# A minibinder against spermidine synthase

The binder covered a surface of helices, strands and loops on spermidine synthase from Candidatus Woesearchaeota, where acidic and basic side chains lay among hydrophobic ones.

Target sequence: MKEYPKIEELLEYSNDKQAFKSLSSRFSQCNGERFSIMKFRIEKSALERANTRPANPLVDRTLEPGEYVKLYDENLERTIMSNSPMEFYTNYEFIKKCRGDVLIGGLGLGLVVLLAEKKPEVKSITVAEKHLEIIRLVASQIIFNSKVLIEHSDIFNFASQRRYDTIYFDIWDDVCAANYDEMKRLRGKYAGYLNDGGWMGCWSEDECIKAGSGF

Starting minibinder, 69 residues: MKSVKEQYEEFLETLSEEQREELKEYYEEGEEGGNSKEIIHRIVEFVEEKGISKEKFKEYFPEHYKAYF

Co-folded model of the target and the binder:
Amino acid sequence: MKEYPKIEELLEYSNDKQAFKSLSSRFSQCNGERFSIMKFRIEKSALERANTRPANPLVDRTLEPGEYVKLYDENLERTIMSNSPMEFYTNYEFIKKCRGDVLIGGLGLGLVVLLAEKKPEVKSITVAEKHLEIIRLVASQIIFNSKVLIEHSDIFNFASQRRYDTIYFDIWDDVCAANYDEMKRLRGKYAGYLNDGGWMGCWSEDECIKAGSGF
Amino acid sequence: MKSVKEQYEEFLETLSEEQREELKEYYEEGEEGGNSKEIIHRIVEFVEEKGISKEKFKEYFPEHYKAYF
């Protein structure tokens, strides 16, 4: 007989995925000097070209038709964050694991913060964001729960005054060995700030480790 | 060193004219909807669907090859 908790995990995943997708409705077009919040639309015809949907829903990253939101960086000339299924998938371990006093490096659009703040087991959320303009763009559209504190600070230089139950770093938009070097630096810096039984993670870390492998 | 866009542009130059037009569609979907990871995922889909050699992909995207293949 299969164990009952597996069904609960699938339902929780599905609910969180839907909530993440729905967050696009919280935003409107808003332009800064370097960064912009933009809405975009995926048409059904994109799905018709390729049928690559995996059987396991926990790894399904299919970009379904609908409206989405992204954060665009004019200096880099590319999207650095969105509410796509891939962004949900790559952040889901944090969403599932977050509890207690939480530290996050990187704000982006605030999407994982909006999901985490709703969890009763999350007591506080501190976010370090190095770009003041990102903070201003997001705050012009989003009012976070009172448990959320956003600091204008580079996570590499943030002077923490407390310890955390969950620490998560999401300051990257690509997979490479150089990013893993930064992840090691952050893990070293914050190791002493993690409570016993706490969880620390970095966005796409396993892939970055593989990117630097000898084979 | 090289950005994903630069790697893509070099890879694109090695393809037939027909394949270049097809790859541009995959690239543009990734660029529209996501970051560099979304873009690379679309290029990998193209490579697998069109039977492009994984060794050719490795030549232009060596770190992503290690991560995904």

All structures and binding effects described here were predicted, not measured. Each step mutated the incumbent, the best binder so far, and was judged against it.

1. The binder with arginine in place of Glu29 and glutamine in place of Gly34 was predicted to grip the target less tightly. On helix 2, Glu29 had formed a salt bridge with the target's Arg49, whereas arginine only rested against target Ala46. Loop position 34 stayed marginal, but the binder's Asn35 and Ser36 lost contacts with target Asp173. Either mutation could have been responsible.

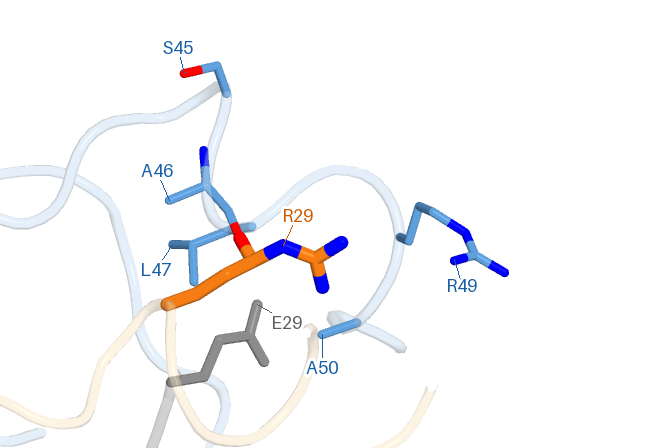
Arginine in place of Glu29 near target Ala46 and Arg49, with the old binder overlaid on the new pose (old side chain gray, new orange, target blue). Only one of the repeated predictions is pictured each time, with dashes for its possible hydrogen bonds; some don't hold up in repeat predictions, and the text doesn't count them.

2. Predicted binding with aspartate in place of Asn35 and glutamine in place of Lys37 worsened. The loop asparagine had hydrogen-bonded to target Glu87, and aspartate put like charges together there. Lys37, on helix 3, had reached along the target's Met86, Val175 and Trp203, bonding to Ser204 and pairing with Glu207. The shorter, neutral glutamine kept only Trp203. Both mutations plausibly suited this acidic region poorly.

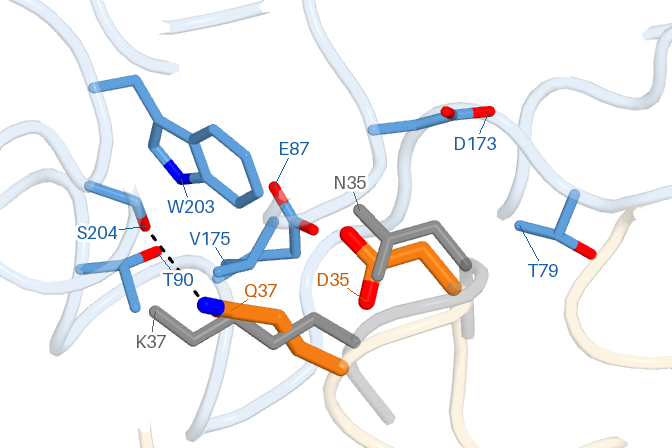
Aspartate in place of Asn35 and glutamine in place of Lys37, with target Glu87, Trp203 and Ser204.

3. Leucine in place of Glu25 and isoleucine in place of Glu63 amounted to a large downgrade in predicted binding, and the binder could not be placed reliably. Glu25 had only grazed target Arg49. Glu63, on helix 5, had lain against target Cys176 and hydrogen-bonded to the backbone of Ala177, a bond that isoleucine's side chain cannot make.

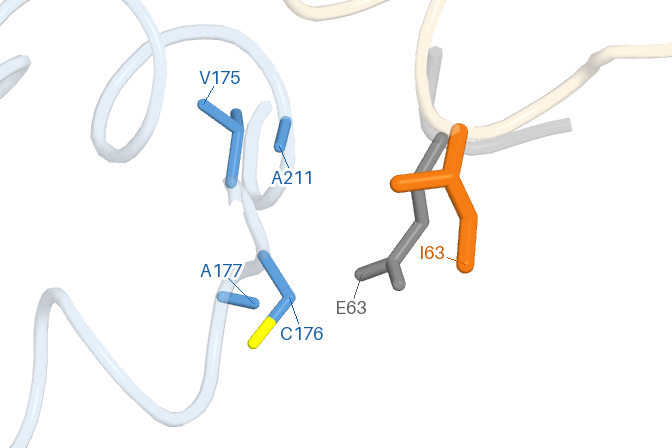
Isoleucine in place of Glu63, with target Cys176 and Ala177.

4. If the binder carried alanine in place of Ser36 and valine in place of Glu48, the prediction ran, binding would probably be improved. Ala36, at the start of helix 3, kept serine's backbone hydrogen bond to target Asp173 and its contact with Asp174, while adding packing against Arg78 and Asp173. Position 48 made no steady contact either way. A snugger methyl group was a plausible explanation, though not an isolated one. This design became the incumbent.

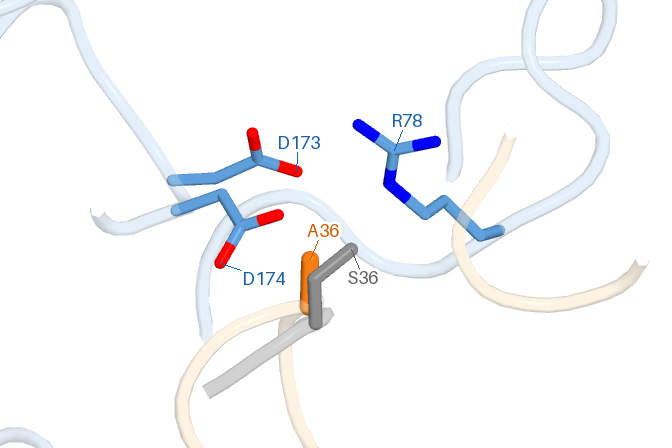
Alanine in place of Ser36, with target Arg78, Asp173 and Asp174.

5. The form with glutamine in place of Asn35 and glutamate in place of Lys37 was predicted to grip far less tightly, and its position was uncertain. Charge reversal would have set glutamate against target Glu207, the lysine's former partner. The longer amide at 35 may also have fitted poorly beside target Glu87.

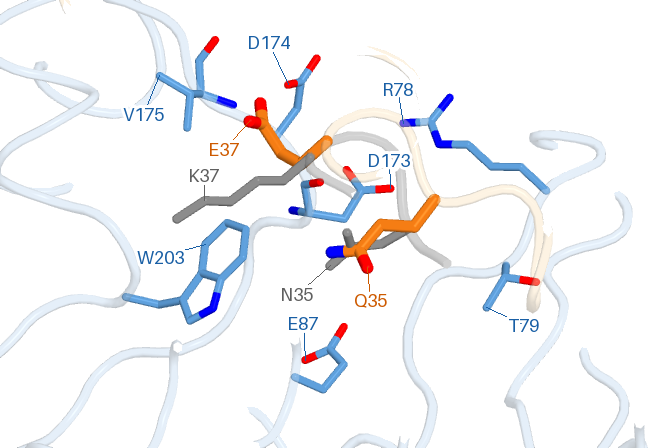
Glutamine in place of Asn35 and glutamate in place of Lys37, overlaid on the earlier pose near target Glu87, Asp173 and Trp203.

6. Modelled binding with tryptophan in place of Glu29 and phenylalanine in place of Glu49 worsened sharply, leaving no trustworthy complex. In the incumbent, Glu29 had paired with the target's Arg49 and Arg53, and the binder's Glu49, on helix 3, had touched Arg53. Aromatic rings probably could not replace acids at this basic patch.

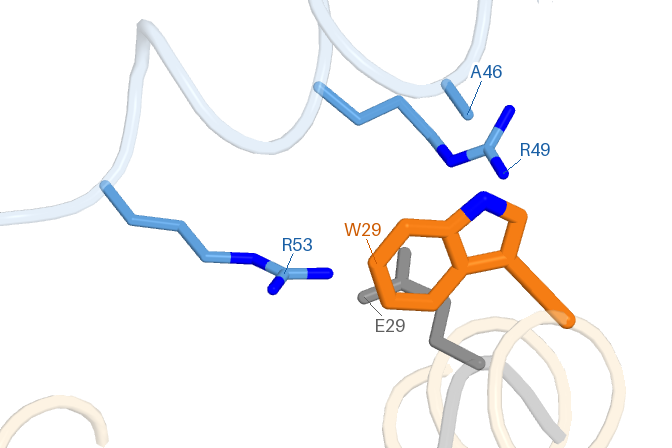
Tryptophan in place of Glu29, overlaid on the earlier pose near target Arg49 and Arg53.

7. Glycine in place of Glu32, aspartate in place of Glu63 and phenylalanine in place of Tyr68 made a large predicted downgrade. Gly32 kept a backbone bond to target Lys70 but lost the contact with Phe40, and glycine may have loosened helix 2. Asp63 and Phe68 retained their predecessors' contacts, although the binder's His64 lost its bond to the backbone of target Val175.

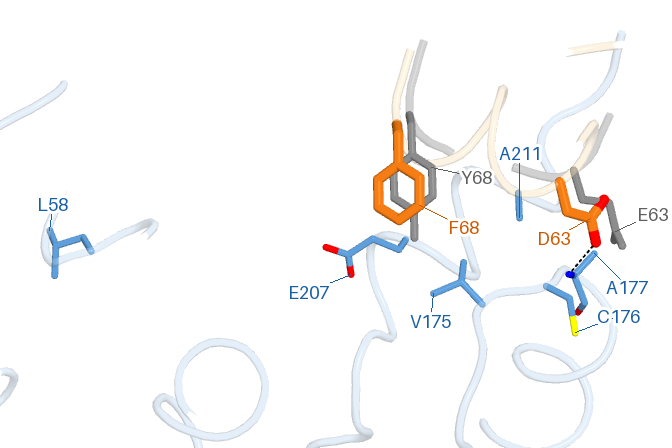
Aspartate in place of Glu63 and phenylalanine in place of Tyr68, with target Cys176, Ala177 and Glu207.

8. With phenylalanine in place of Leu23, lysine in place of Tyr26 and isoleucine in place of Lys37, modelled binding would probably be badly compromised. Position 23 stayed off the interface, and Lys26 lost tyrosine's contact with target Arg53. Ile37 packed against the target's Met86, Val175 and Trp203 but gave up the bonds to Asp173, Ser204 and Glu207, suggesting that hydrophobic contact alone was insufficient.

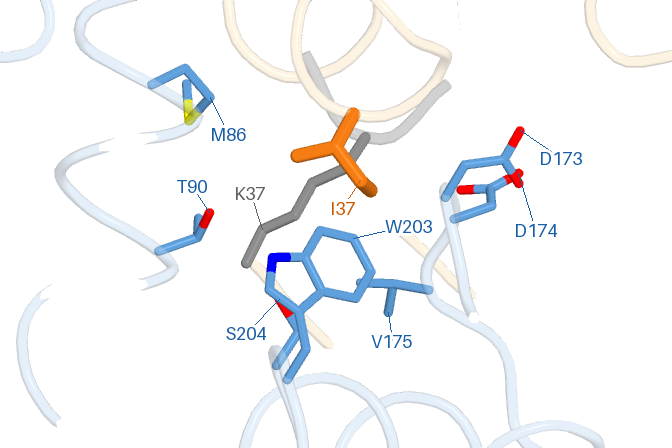
Isoleucine in place of Lys37, with target Met86, Val175, Trp203 and Ser204.

9. The form with lysine in place of Glu32, aspartate in place of Glu45 and phenylalanine in place of Tyr68 was predicted to grip more tightly. Lys32 left target Phe40 to lie against Ile42 and hydrogen-bond to the backbone of Arg41. Asp45, on helix 3, switched its salt bridge from target Arg53 to Arg61, and Phe68 added contact with target Val175. Phe68 had also appeared in step 7, so the gain could be credited only to the combination, which became the incumbent.

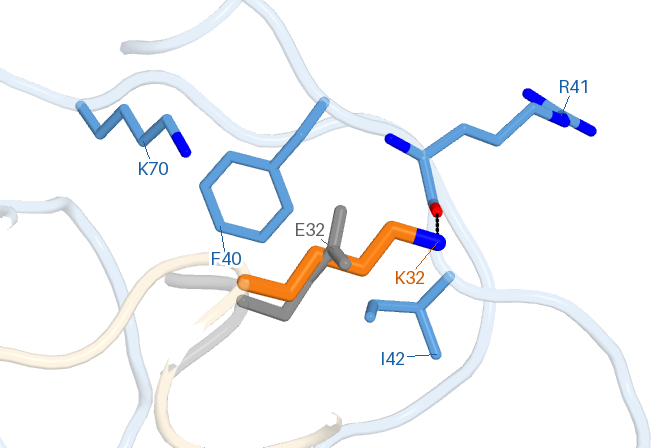
Lysine in place of Glu32, with target Phe40, Arg41, Ile42 and Lys70.

10. Computed binding with glutamate in place of Tyr26 and serine in place of Gly34 worsened. Glu26 gained a salt bridge with target Arg49, which tyrosine had only brushed, but the binder's Lys32, Asn35 and Ala36 each lost contact with part of the target. As in step 1, replacing Gly34 coincided with losses next door, hinting that the loop needed glycine's flexibility.

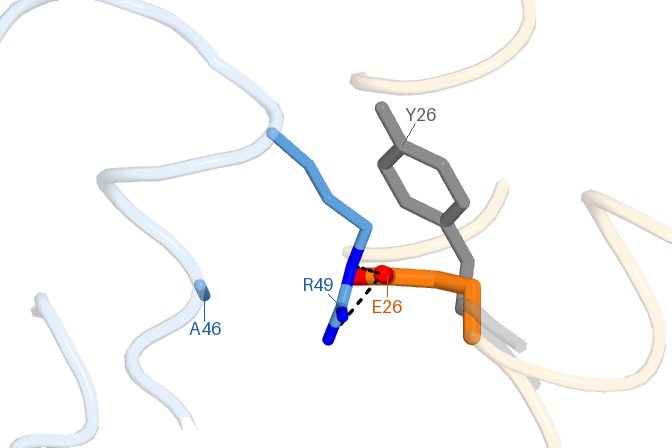
Glutamate in place of Tyr26, with target Ala46 and Arg49.

11. Alanine in place of Val4, arginine in place of Tyr26 and alanine in place of Asp45 added up to a large predicted downgrade, with no dependable placement. Val4, on helix 1, had scarcely reached the target. Ala45 could not pair with target Arg61, and Arg26 may have been repelled by target Arg49.

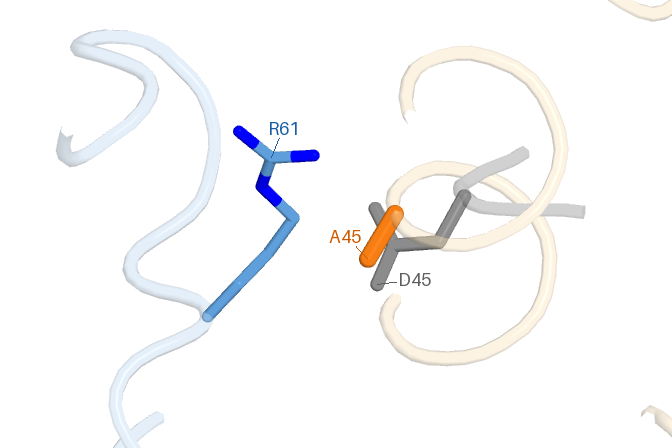
Alanine in place of Asp45, with target Arg61.

12. With threonine in place of Glu25, glycine in place of Glu38 and arginine in place of His41, predicted binding would probably be severely compromised. The model settled on no clear arrangement. In the incumbent, Glu25 had paired with target Arg49, Glu38 had hydrogen-bonded to target Ser84, and both Glu38 and His41 had covered target Met86. Glycine may have weakened helix 3, while the new arginine risked repulsion from target Arg61.

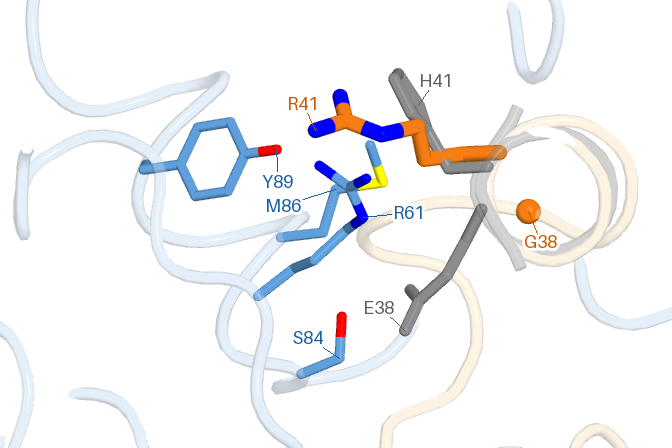
Glycine in place of Glu38 and arginine in place of His41, overlaid on the earlier pose near target Arg61, Ser84 and Met86.

13. The form with aspartate in place of Glu25, serine in place of Arg42 and alanine in place of Asp45 was predicted to grip less tightly. None of the shorter side chains held a steady contact. The salt bridges to target Arg49 and Arg61 vanished, as did Arg42's bond to the Arg61 backbone. Relieving the like-charge pairing of those two arginines apparently did not compensate.

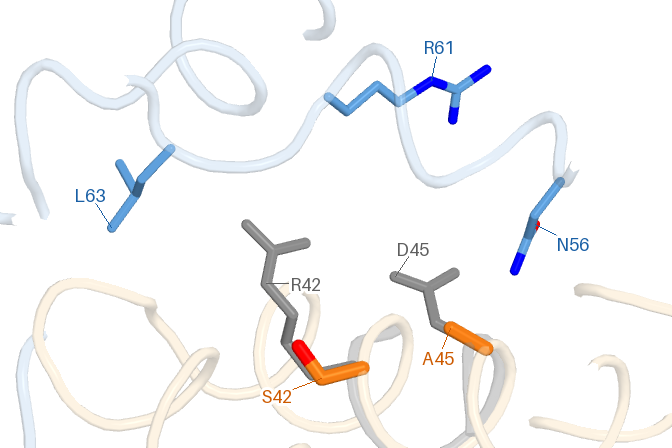
Serine in place of Arg42 and alanine in place of Asp45, with target Asn56, Arg61 and Leu63.

14. Predicted binding with aspartate in place of Glu29 and glutamine in place of Asn35 worsened greatly. Yet Asp29 still paired with target Arg49, and Gln35 still met target Ile80, Asp173 and Glu87. The binder's Ala36 and Phe68 slipped from target Arg78 and Val175, respectively, but the contacts did not explain so large a drop.

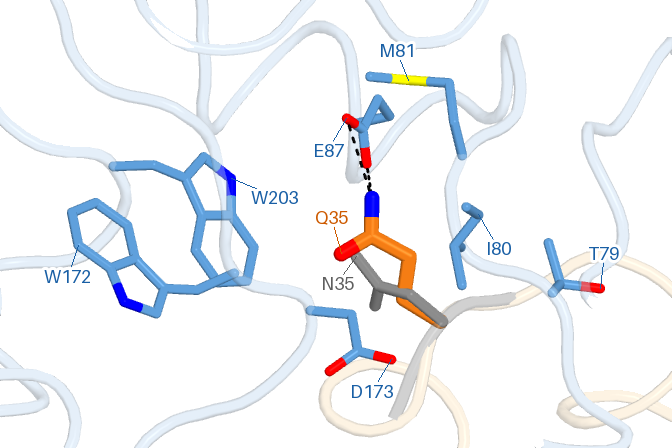
Glutamine in place of Asn35, with target Ile80, Glu87 and Asp173.

15. Phenylalanine in place of Asn35, isoleucine in place of Lys37 and alanine in place of Glu38 were a large downgrade in the prediction, which could not position the binder convincingly. These nonpolar side chains could not bond to the target's Glu87, Ser204, Glu207 or Ser84, probably leaving the central interface without its polar anchors.

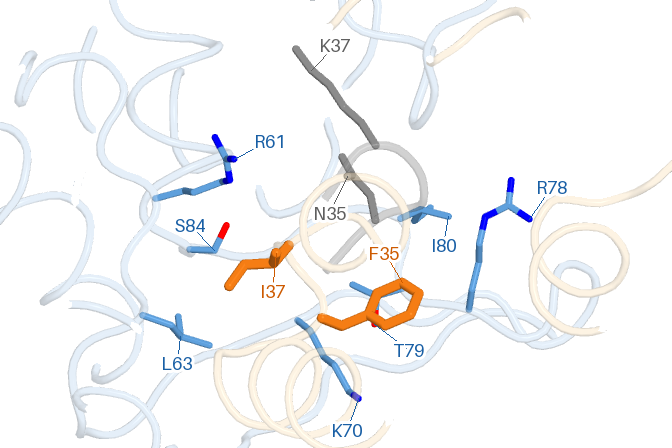
Phenylalanine in place of Asn35 and isoleucine in place of Lys37, overlaid on the earlier pose near target Thr79, Ile80 and Ser84.

16. With valine in place of Asn35, threonine in place of Arg42 and arginine in place of His64, computed binding would probably be heavily compromised. No reliable complex emerged. Valine could not bond to target Glu87, and threonine was probably too short to reach target Arg61. His64, on helix 5, had bonded to target Asp174 and the Val175 backbone, a fit that the longer arginine may have missed.

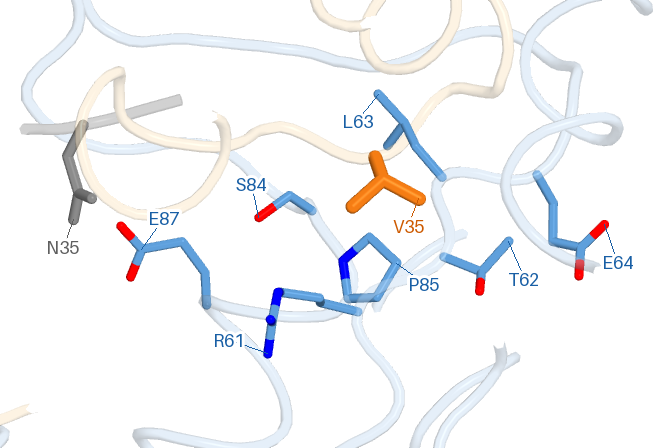
Valine in place of Asn35, overlaid on the earlier pose near target Ser84, Pro85 and Glu87.

The best design was that of step 9, carrying Lys32, Ala36, Asp45, Val48 and Phe68. It was predicted to bind far better than the starting design, with a confidently modelled interface.

Final sequence: MKSVKEQYEEFLETLSEEQREELKEYYEEGEKGGNAKEIIHRIVDFVVEKGISKEKFKEYFPEHYKAFF

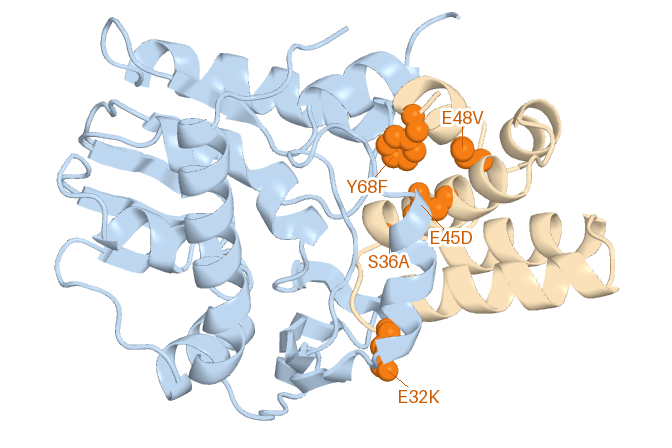
The whole final complex, with the target pale blue, the binder pale orange and side chains that differ from the start as orange spheres.

Because mutations always came in groups, preferences at single positions remained inferences. At the center, the predictions favored a flexible Gly34, a short neutral amide at 35 facing target Glu87, a small Ala36 against target Asp173, and a long, positive Lys37 running past target Trp203 to Glu207. Glu38 and His41 covered target Met86.

On the flanks, they favored glutamates at 25 and 29 for target Arg49, a long Lys32 reaching the target's strand at Arg41, and Arg42 with an acidic Asp45 for target Arg61. On helix 5, the polar Glu63 and His64 and the aromatic Phe68 engaged the target from Asp174 to Ala177. The changes to avoid were replacing Asn35 or Lys37, trading bonded polar side chains for hydrophobic ones, and removing or reversing the acids that faced the target's arginines.